Biochemist: How does a nanobody grip a surface crowded with both positive and negative side chains, with only a little hydrophobic area to bury? That is the problem at this site on a YfbU family protein from Xanthobacter.

The target is: MKFSPAERLIVVMLAEILEKVGGHSEIDPSFVKLAAQTNNEWAITWDNGWLSENSCDPSIVKETTDILNAWRRIEQSVNDLSKAERDDLIANVGHESWIKFDGFDGNNDDHYGVATFLVKEMNRYSEFEKRSLNSHSSTSIDRHRETLRRLRGIGHHEPLSADDLKQIFKRP

The starting nanobody is: QVQLVESGGGLVQVGGSLRLSCVVSGSEFKGKDIGWYRQAPGKRREMVADILLFDGLEYAGSVKGRFTISRDNAKKTSYLQMNNVKPEDTGVYYCRLWDGKFYWGQGTQVTVSS

A model of the two together, with the target as the first chain:
């Protein structure tokens, strides 16, 4: 973090206001004021890592939404199948759990944090709200990328047919 | 209850233009994905254009550069501007809204004649 002269002035003035207002704040205004006045802005991000310029890569956000959109289409299409078609699909795939969104790998993939924020804080993709969004490494991002690649290879028809779904979840 | 009503379909000459409208009721509409799909006789329904989360625009390759999707949140309406139409654009055009599930309109017929 580095302040321009104008930003430094604004931060110092806001910190003085916050000191005078009183009460408890997440960021200590006296510390921030001193850091800004002494050109030690690095100290603010040191104690407040969430202020870092290392926000999630926009491409990870886009990939997360692409995967969630894909699963929305998949699950809605599965729900549109007849009972006979659904039973046949599950038999072909092996288990019902493989045609449901299993989440992202919370241990290895930044997509988990993005998906959690979209669902829990932005109220987007609420069809997934009551599920674990953490696959606990049982489904990796590479698995989701393969699902998305196969979905894109079929063409954008709505709803997906039972044969489309068999193709998406075909075992290697 | 969510309802979608398409209008503006009809007969149009090759190379002509047509504007479709989809009026949505029973939904907040703003911030919801809205799109246009079409179905030719004997074919599956296919995406024409979508407005996705964060105002992402997607178009089918066959209509890119000729068709434009837009929305007016105040009127809860989506538009599909069809320019330079071709015979292969003939079909029933449906709008689709995501609002907890996919909702579809009844469709409006577009027929491109030479």

Structural biologist: All the structures and effects here are computed predictions, so real binding may differ. Numbering is sequential along each chain, not by an antibody scheme.

At the start, W98 and F102 in the nanobody's CDR3 lie against the target helix bearing R72 and Q76. In CDR1, D33 pairs with target R72, and G31 makes a backbone hydrogen bond with target R124. In CDR2, L53 meets target R124 and Y125, while F54 covers target L118 and M122. Framework residues Y37, R44, R45, M47 and W104 hold the target loop from H156 to P159.

Biochemist: What is the nanobody substitution L53N likely to do to binding?

Structural biologist: Likely nothing much, so the starting design remains the current lead. Asparagine gives up leucine's packing and only grazes target R124, and the bond from binder G31 to that arginine disappears. Those contacts seem dispensable here.

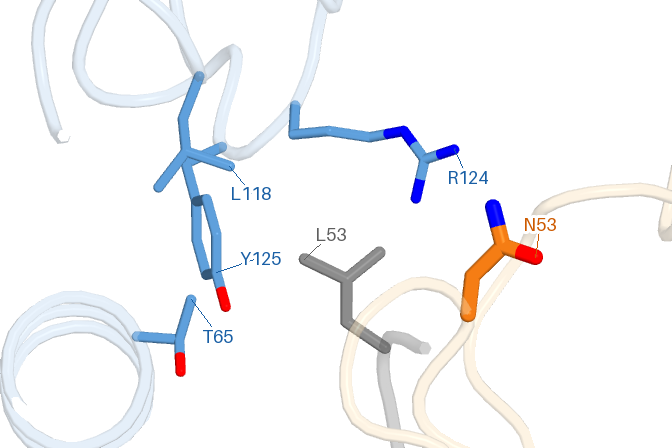
L53N, with the old side chain gray, the new one orange, and target T65, L118, R124 and Y125 blue. Throughout, dashed lines are the polar contacts of just the one model drawn; the description keeps to bonds found in a majority of the models.

Biochemist: What do G31N, D33G and W98M together do to affinity?

Structural biologist: They are predicted to reduce it sharply. The mutant cannot be placed reliably on the target. Removing the charge that pairs with target R72, or the ring lying against R72, Q76 and E127, could be costly, but the three effects cannot be separated.

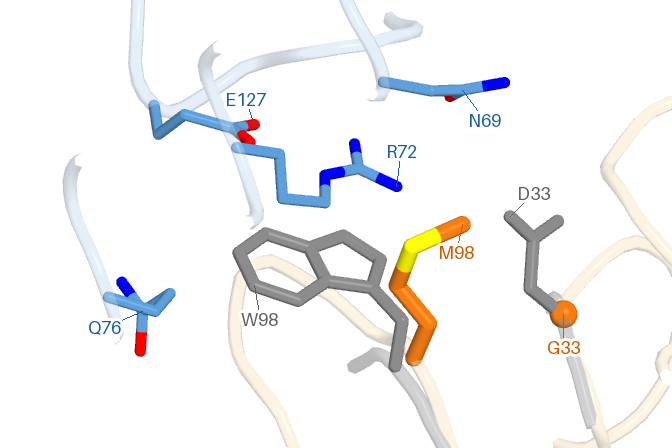
W98M and D33G laid onto the earlier design's pose, with target N69, R72, Q76 and E127.

Biochemist: What is the expected affinity change for L53K?

Structural biologist: A large decrease, with no dependable binding geometry. Since neutral asparagine is tolerated, lost leucine packing is an unlikely explanation. More plausibly, lysine puts a positive charge too near target R124.

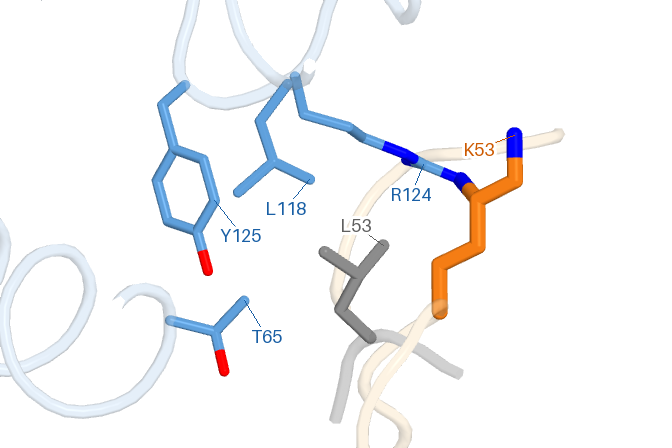
L53K beside target T65, L118, R124 and Y125.

Biochemist: Does F102L weaken or strengthen the grip?

Structural biologist: It greatly weakens the predicted grip and leaves the pose uncertain. Phenylalanine rests against target R72, R73 and Q76. Branched leucine may fit them less well than a flat ring, while offering no polar group in exchange.

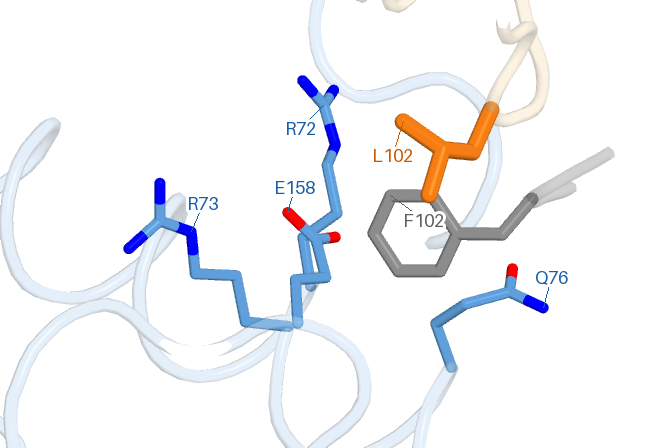
F102L near target R72, R73, Q76 and E158.

Biochemist: True or false: F102Q would boost affinity.

Structural biologist: True, predicted affinity goes up, and this mutant becomes the current lead. Glutamine keeps the contact with target Q76 and hydrogen-bonds to target E158, which may explain the gain, although binder R96 loses its salt bridge to that glutamate. Elsewhere, binder F54 trades target M122 for V61, and binder W98 trades target E127 for R73.

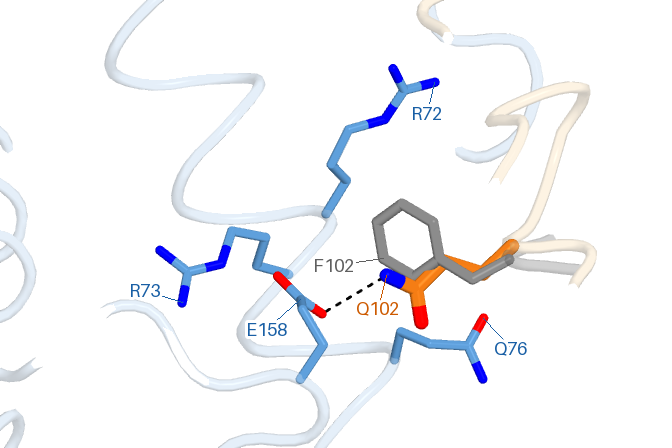
F102Q near target R72, R73, Q76 and E158.

Biochemist: What is W98Y likely to do to the current lead's binding?

Structural biologist: Likely diminish it severely, and no trustworthy pose emerges. Tryptophan spans target R72, R73 and Q76. Its broad, electron-rich indole suits arginine neighbours, and tyrosine's single ring may be too small to replace it.

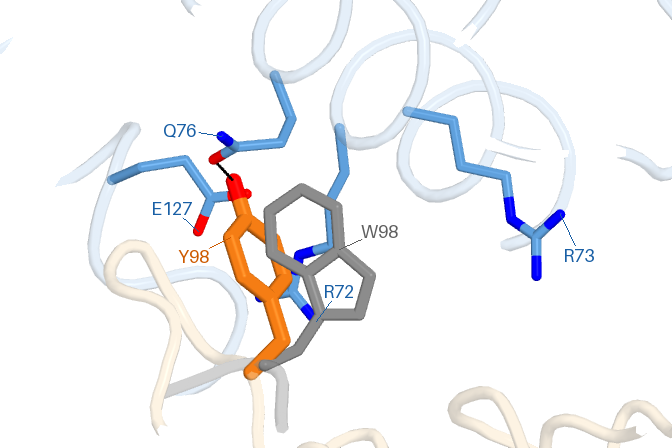
W98Y among target R72, R73, Q76 and E127.

Biochemist: And what does W98E do to affinity?

Structural biologist: It reduces predicted affinity drastically, again leaving the placement unresolved. Glutamate could in principle pair with target R72 or R73, but opposite charge apparently cannot make up for the indole's packing surface.

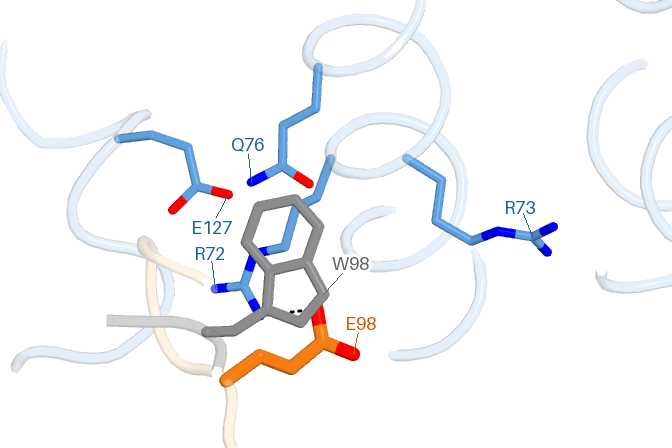
W98E among target R72, R73, Q76 and E127.

Biochemist: What affinity change is expected for G100K?

Structural biologist: None to speak of, so it is not carried forward. Glycine only brushes target S126 and E127. Lysine settles against S126, but binder Q102 loses its packing with target Q76, perhaps an even trade.

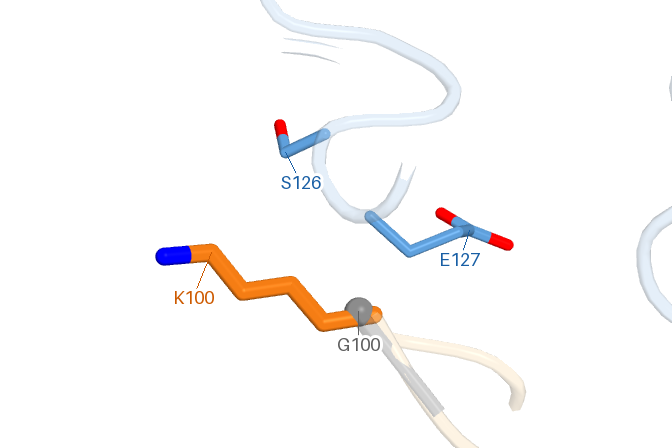
G100K beside target S126 and E127.

Biochemist: Does G56R loosen or tighten the hold?

Structural biologist: It tightens the modelled hold and joins F102Q in the current lead. Glycine has no lasting contact, whereas arginine forms a salt bridge with target D66 and a hydrogen bond to T65. It also lies against target K62, but the new bonds seem to outweigh that nearby like charge.

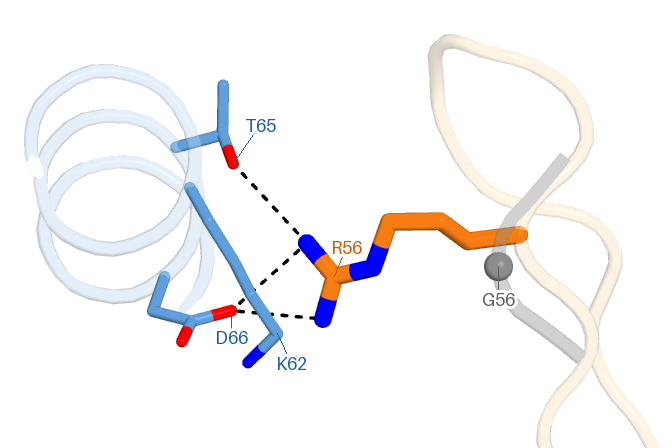
G56R with target K62, T65 and D66.

Biochemist: True or false: combining G31E, D50A and W98Y would raise affinity.

Structural biologist: False; predicted affinity falls steeply. Binder E31 gains a salt bridge to target R124, while A50 loses a marginal contact with target H156. Tyrosine hydrogen-bonds to target R72 and E127 but lacks tryptophan's packing with R73. The hydrogen bonds from binder Y37 to target H156 and binder Q102 to target E158 also vanish. W98Y is a suspect, given its effect alone, though the others may contribute.

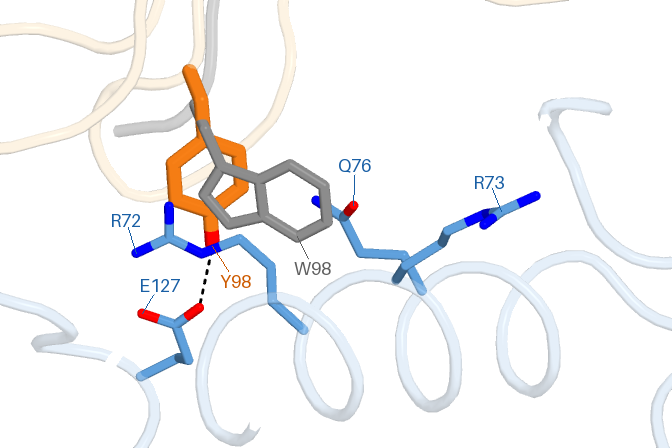
W98Y with target R72, R73, Q76 and E127.

Biochemist: What are D50Q, F54L and K101N together likely to do to binding?

Structural biologist: Likely diminish it greatly. Phenylalanine covers target V61 and M122, whereas leucine scarcely reaches V61. Binder positions 50 and 101 lose faint contacts with target H156 and Q76, respectively. Those same two hydrogen bonds disappear, and binder W98 leaves target R73. Thinner hydrophobic packing is a plausible cause, but F54L is not tested alone.

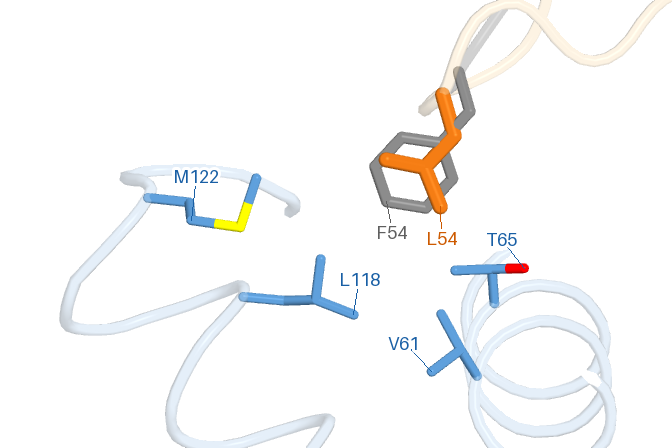
F54L near target V61, T65, L118 and M122.

Biochemist: What does the mutant with G31Q, L53V and Q102R do to affinity?

Structural biologist: It raises predicted affinity, and all three substitutions enter the current lead. Where glutamine hydrogen-bonds to target E158, arginine forms salt bridges with both D80 and E158, keeping the packing against target Q76 and adding a backbone hydrogen bond there. Binder Q31 turns a glancing contact with target R124 into packing and a backbone hydrogen bond, and V53 touches target T65 as well as R124.

Binder F54 also gains target L118, and G100 gains a backbone hydrogen bond to target S126. Against that, binder R45 loses one hydrogen bond to the backbone of target E158, and binder W98 loses one to target E127. The double salt bridge looks valuable, but the credit belongs to the combination.

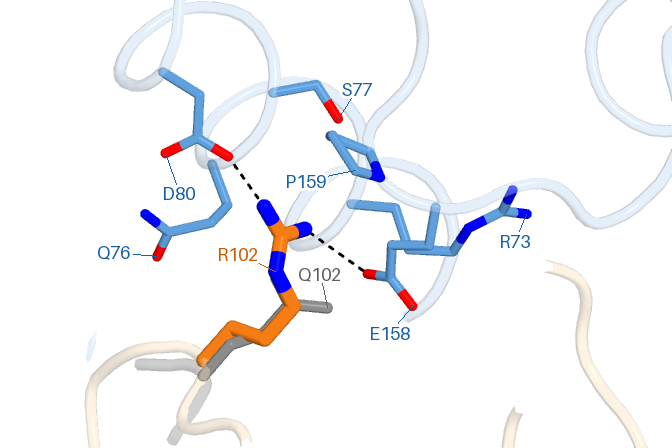
Q102R among target R73, Q76, S77, D80, E158 and P159.

Biochemist: What is the expected affinity change for G100R?

Structural biologist: Essentially none, so glycine stays. Glycine already hydrogen-bonds to target S126. Arginine bonds to that serine's backbone, rests against it and adds a salt bridge to target E129. The contacts do not explain why this brings no gain.

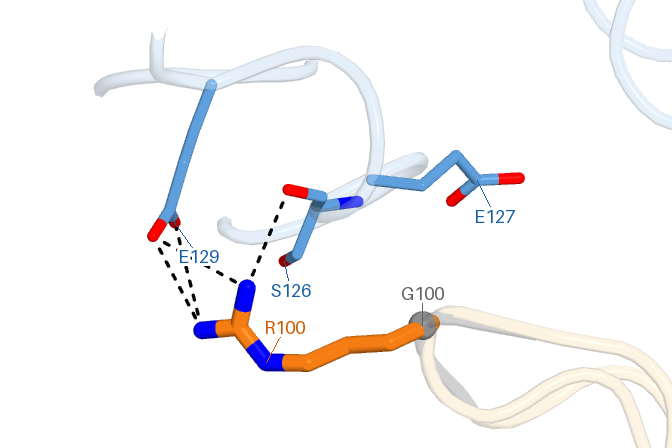
G100R beside target S126, E127 and E129.

Biochemist: Is the grip weaker or stronger with R102N?

Structural biologist: Much weaker, by prediction. Asparagine hardly reaches target Q76 and E158, and both salt bridges go. Binder G100 loses its bond to target S126, and binder W98 shifts from target R73 to E127. Since neutral but longer glutamine does well here, reach probably matters alongside charge.

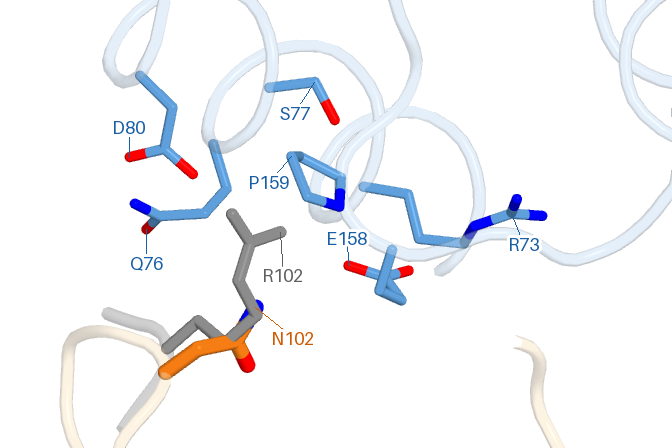
R102N with target Q76, D80, E158 and their neighbours.

Biochemist: True or false: F54M, G100Y and R102Y together would boost affinity.

Structural biologist: False; predicted affinity goes down, and the current lead stands. Binder Y102 lies against target R72 and Q76 without arginine's salt bridges, Y100 loses the hydrogen bond to target S126, and M54 keeps target V61 but swaps L118 and M122 for W46. Binder R96 regains target E158, binder V53 picks up target Y125, and binder W98 exchanges target R73 for E127. These adjustments apparently fall short, though no single substitution can be blamed.

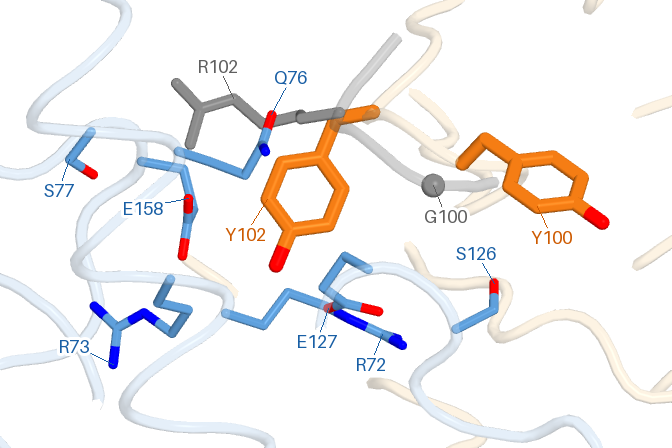
R102Y and G100Y with target residues including R72, Q76, S126 and E158.

Biochemist: Which design comes out best overall?

Structural biologist: The one carrying G31Q, L53V, G56R and F102R, the last reached by way of glutamine. It is predicted to bind far better than the starting nanobody, with a confidently modelled interface.

Its sequence is: QVQLVESGGGLVQVGGSLRLSCVVSGSEFKQKDIGWYRQAPGKRREMVADILVFDRLEYAGSVKGRFTISRDNAKKTSYLQMNNVKPEDTGVYYCRLWDGKRYWGQGTQVTVSS

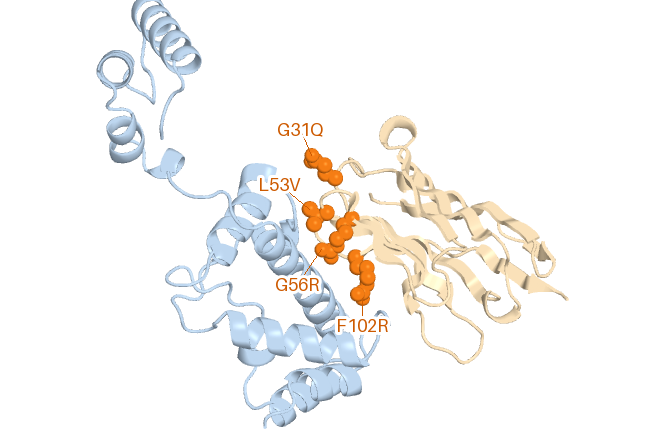
The whole final complex, with the target pale blue, the binder pale orange and side chains that differ from the start as orange spheres.

Biochemist: So what does this target want from a binder?

Structural biologist: The predictions favor tryptophan at binder position 98, spread across target R72, R73 and Q76. At 102 they favor a long hydrogen-bond donor, especially arginine reaching target D80 and E158, and at 56 an arginine facing target D66. Phenylalanine at 54 seems to suit the target's V61, L118 and M122, though that evidence comes only from combined substitutions, as it does for binder Q31 and V53. The best design also retains D33 against target R72 and R124, and the framework's hold on the target loop around E158, neither tested alone.

They argue against lysine at binder position 53, smaller side chains at 98, and leucine or asparagine at 102. A positive charge at 100 adds little, so on this mixed surface the value of a charge appears to depend on exactly where it sits.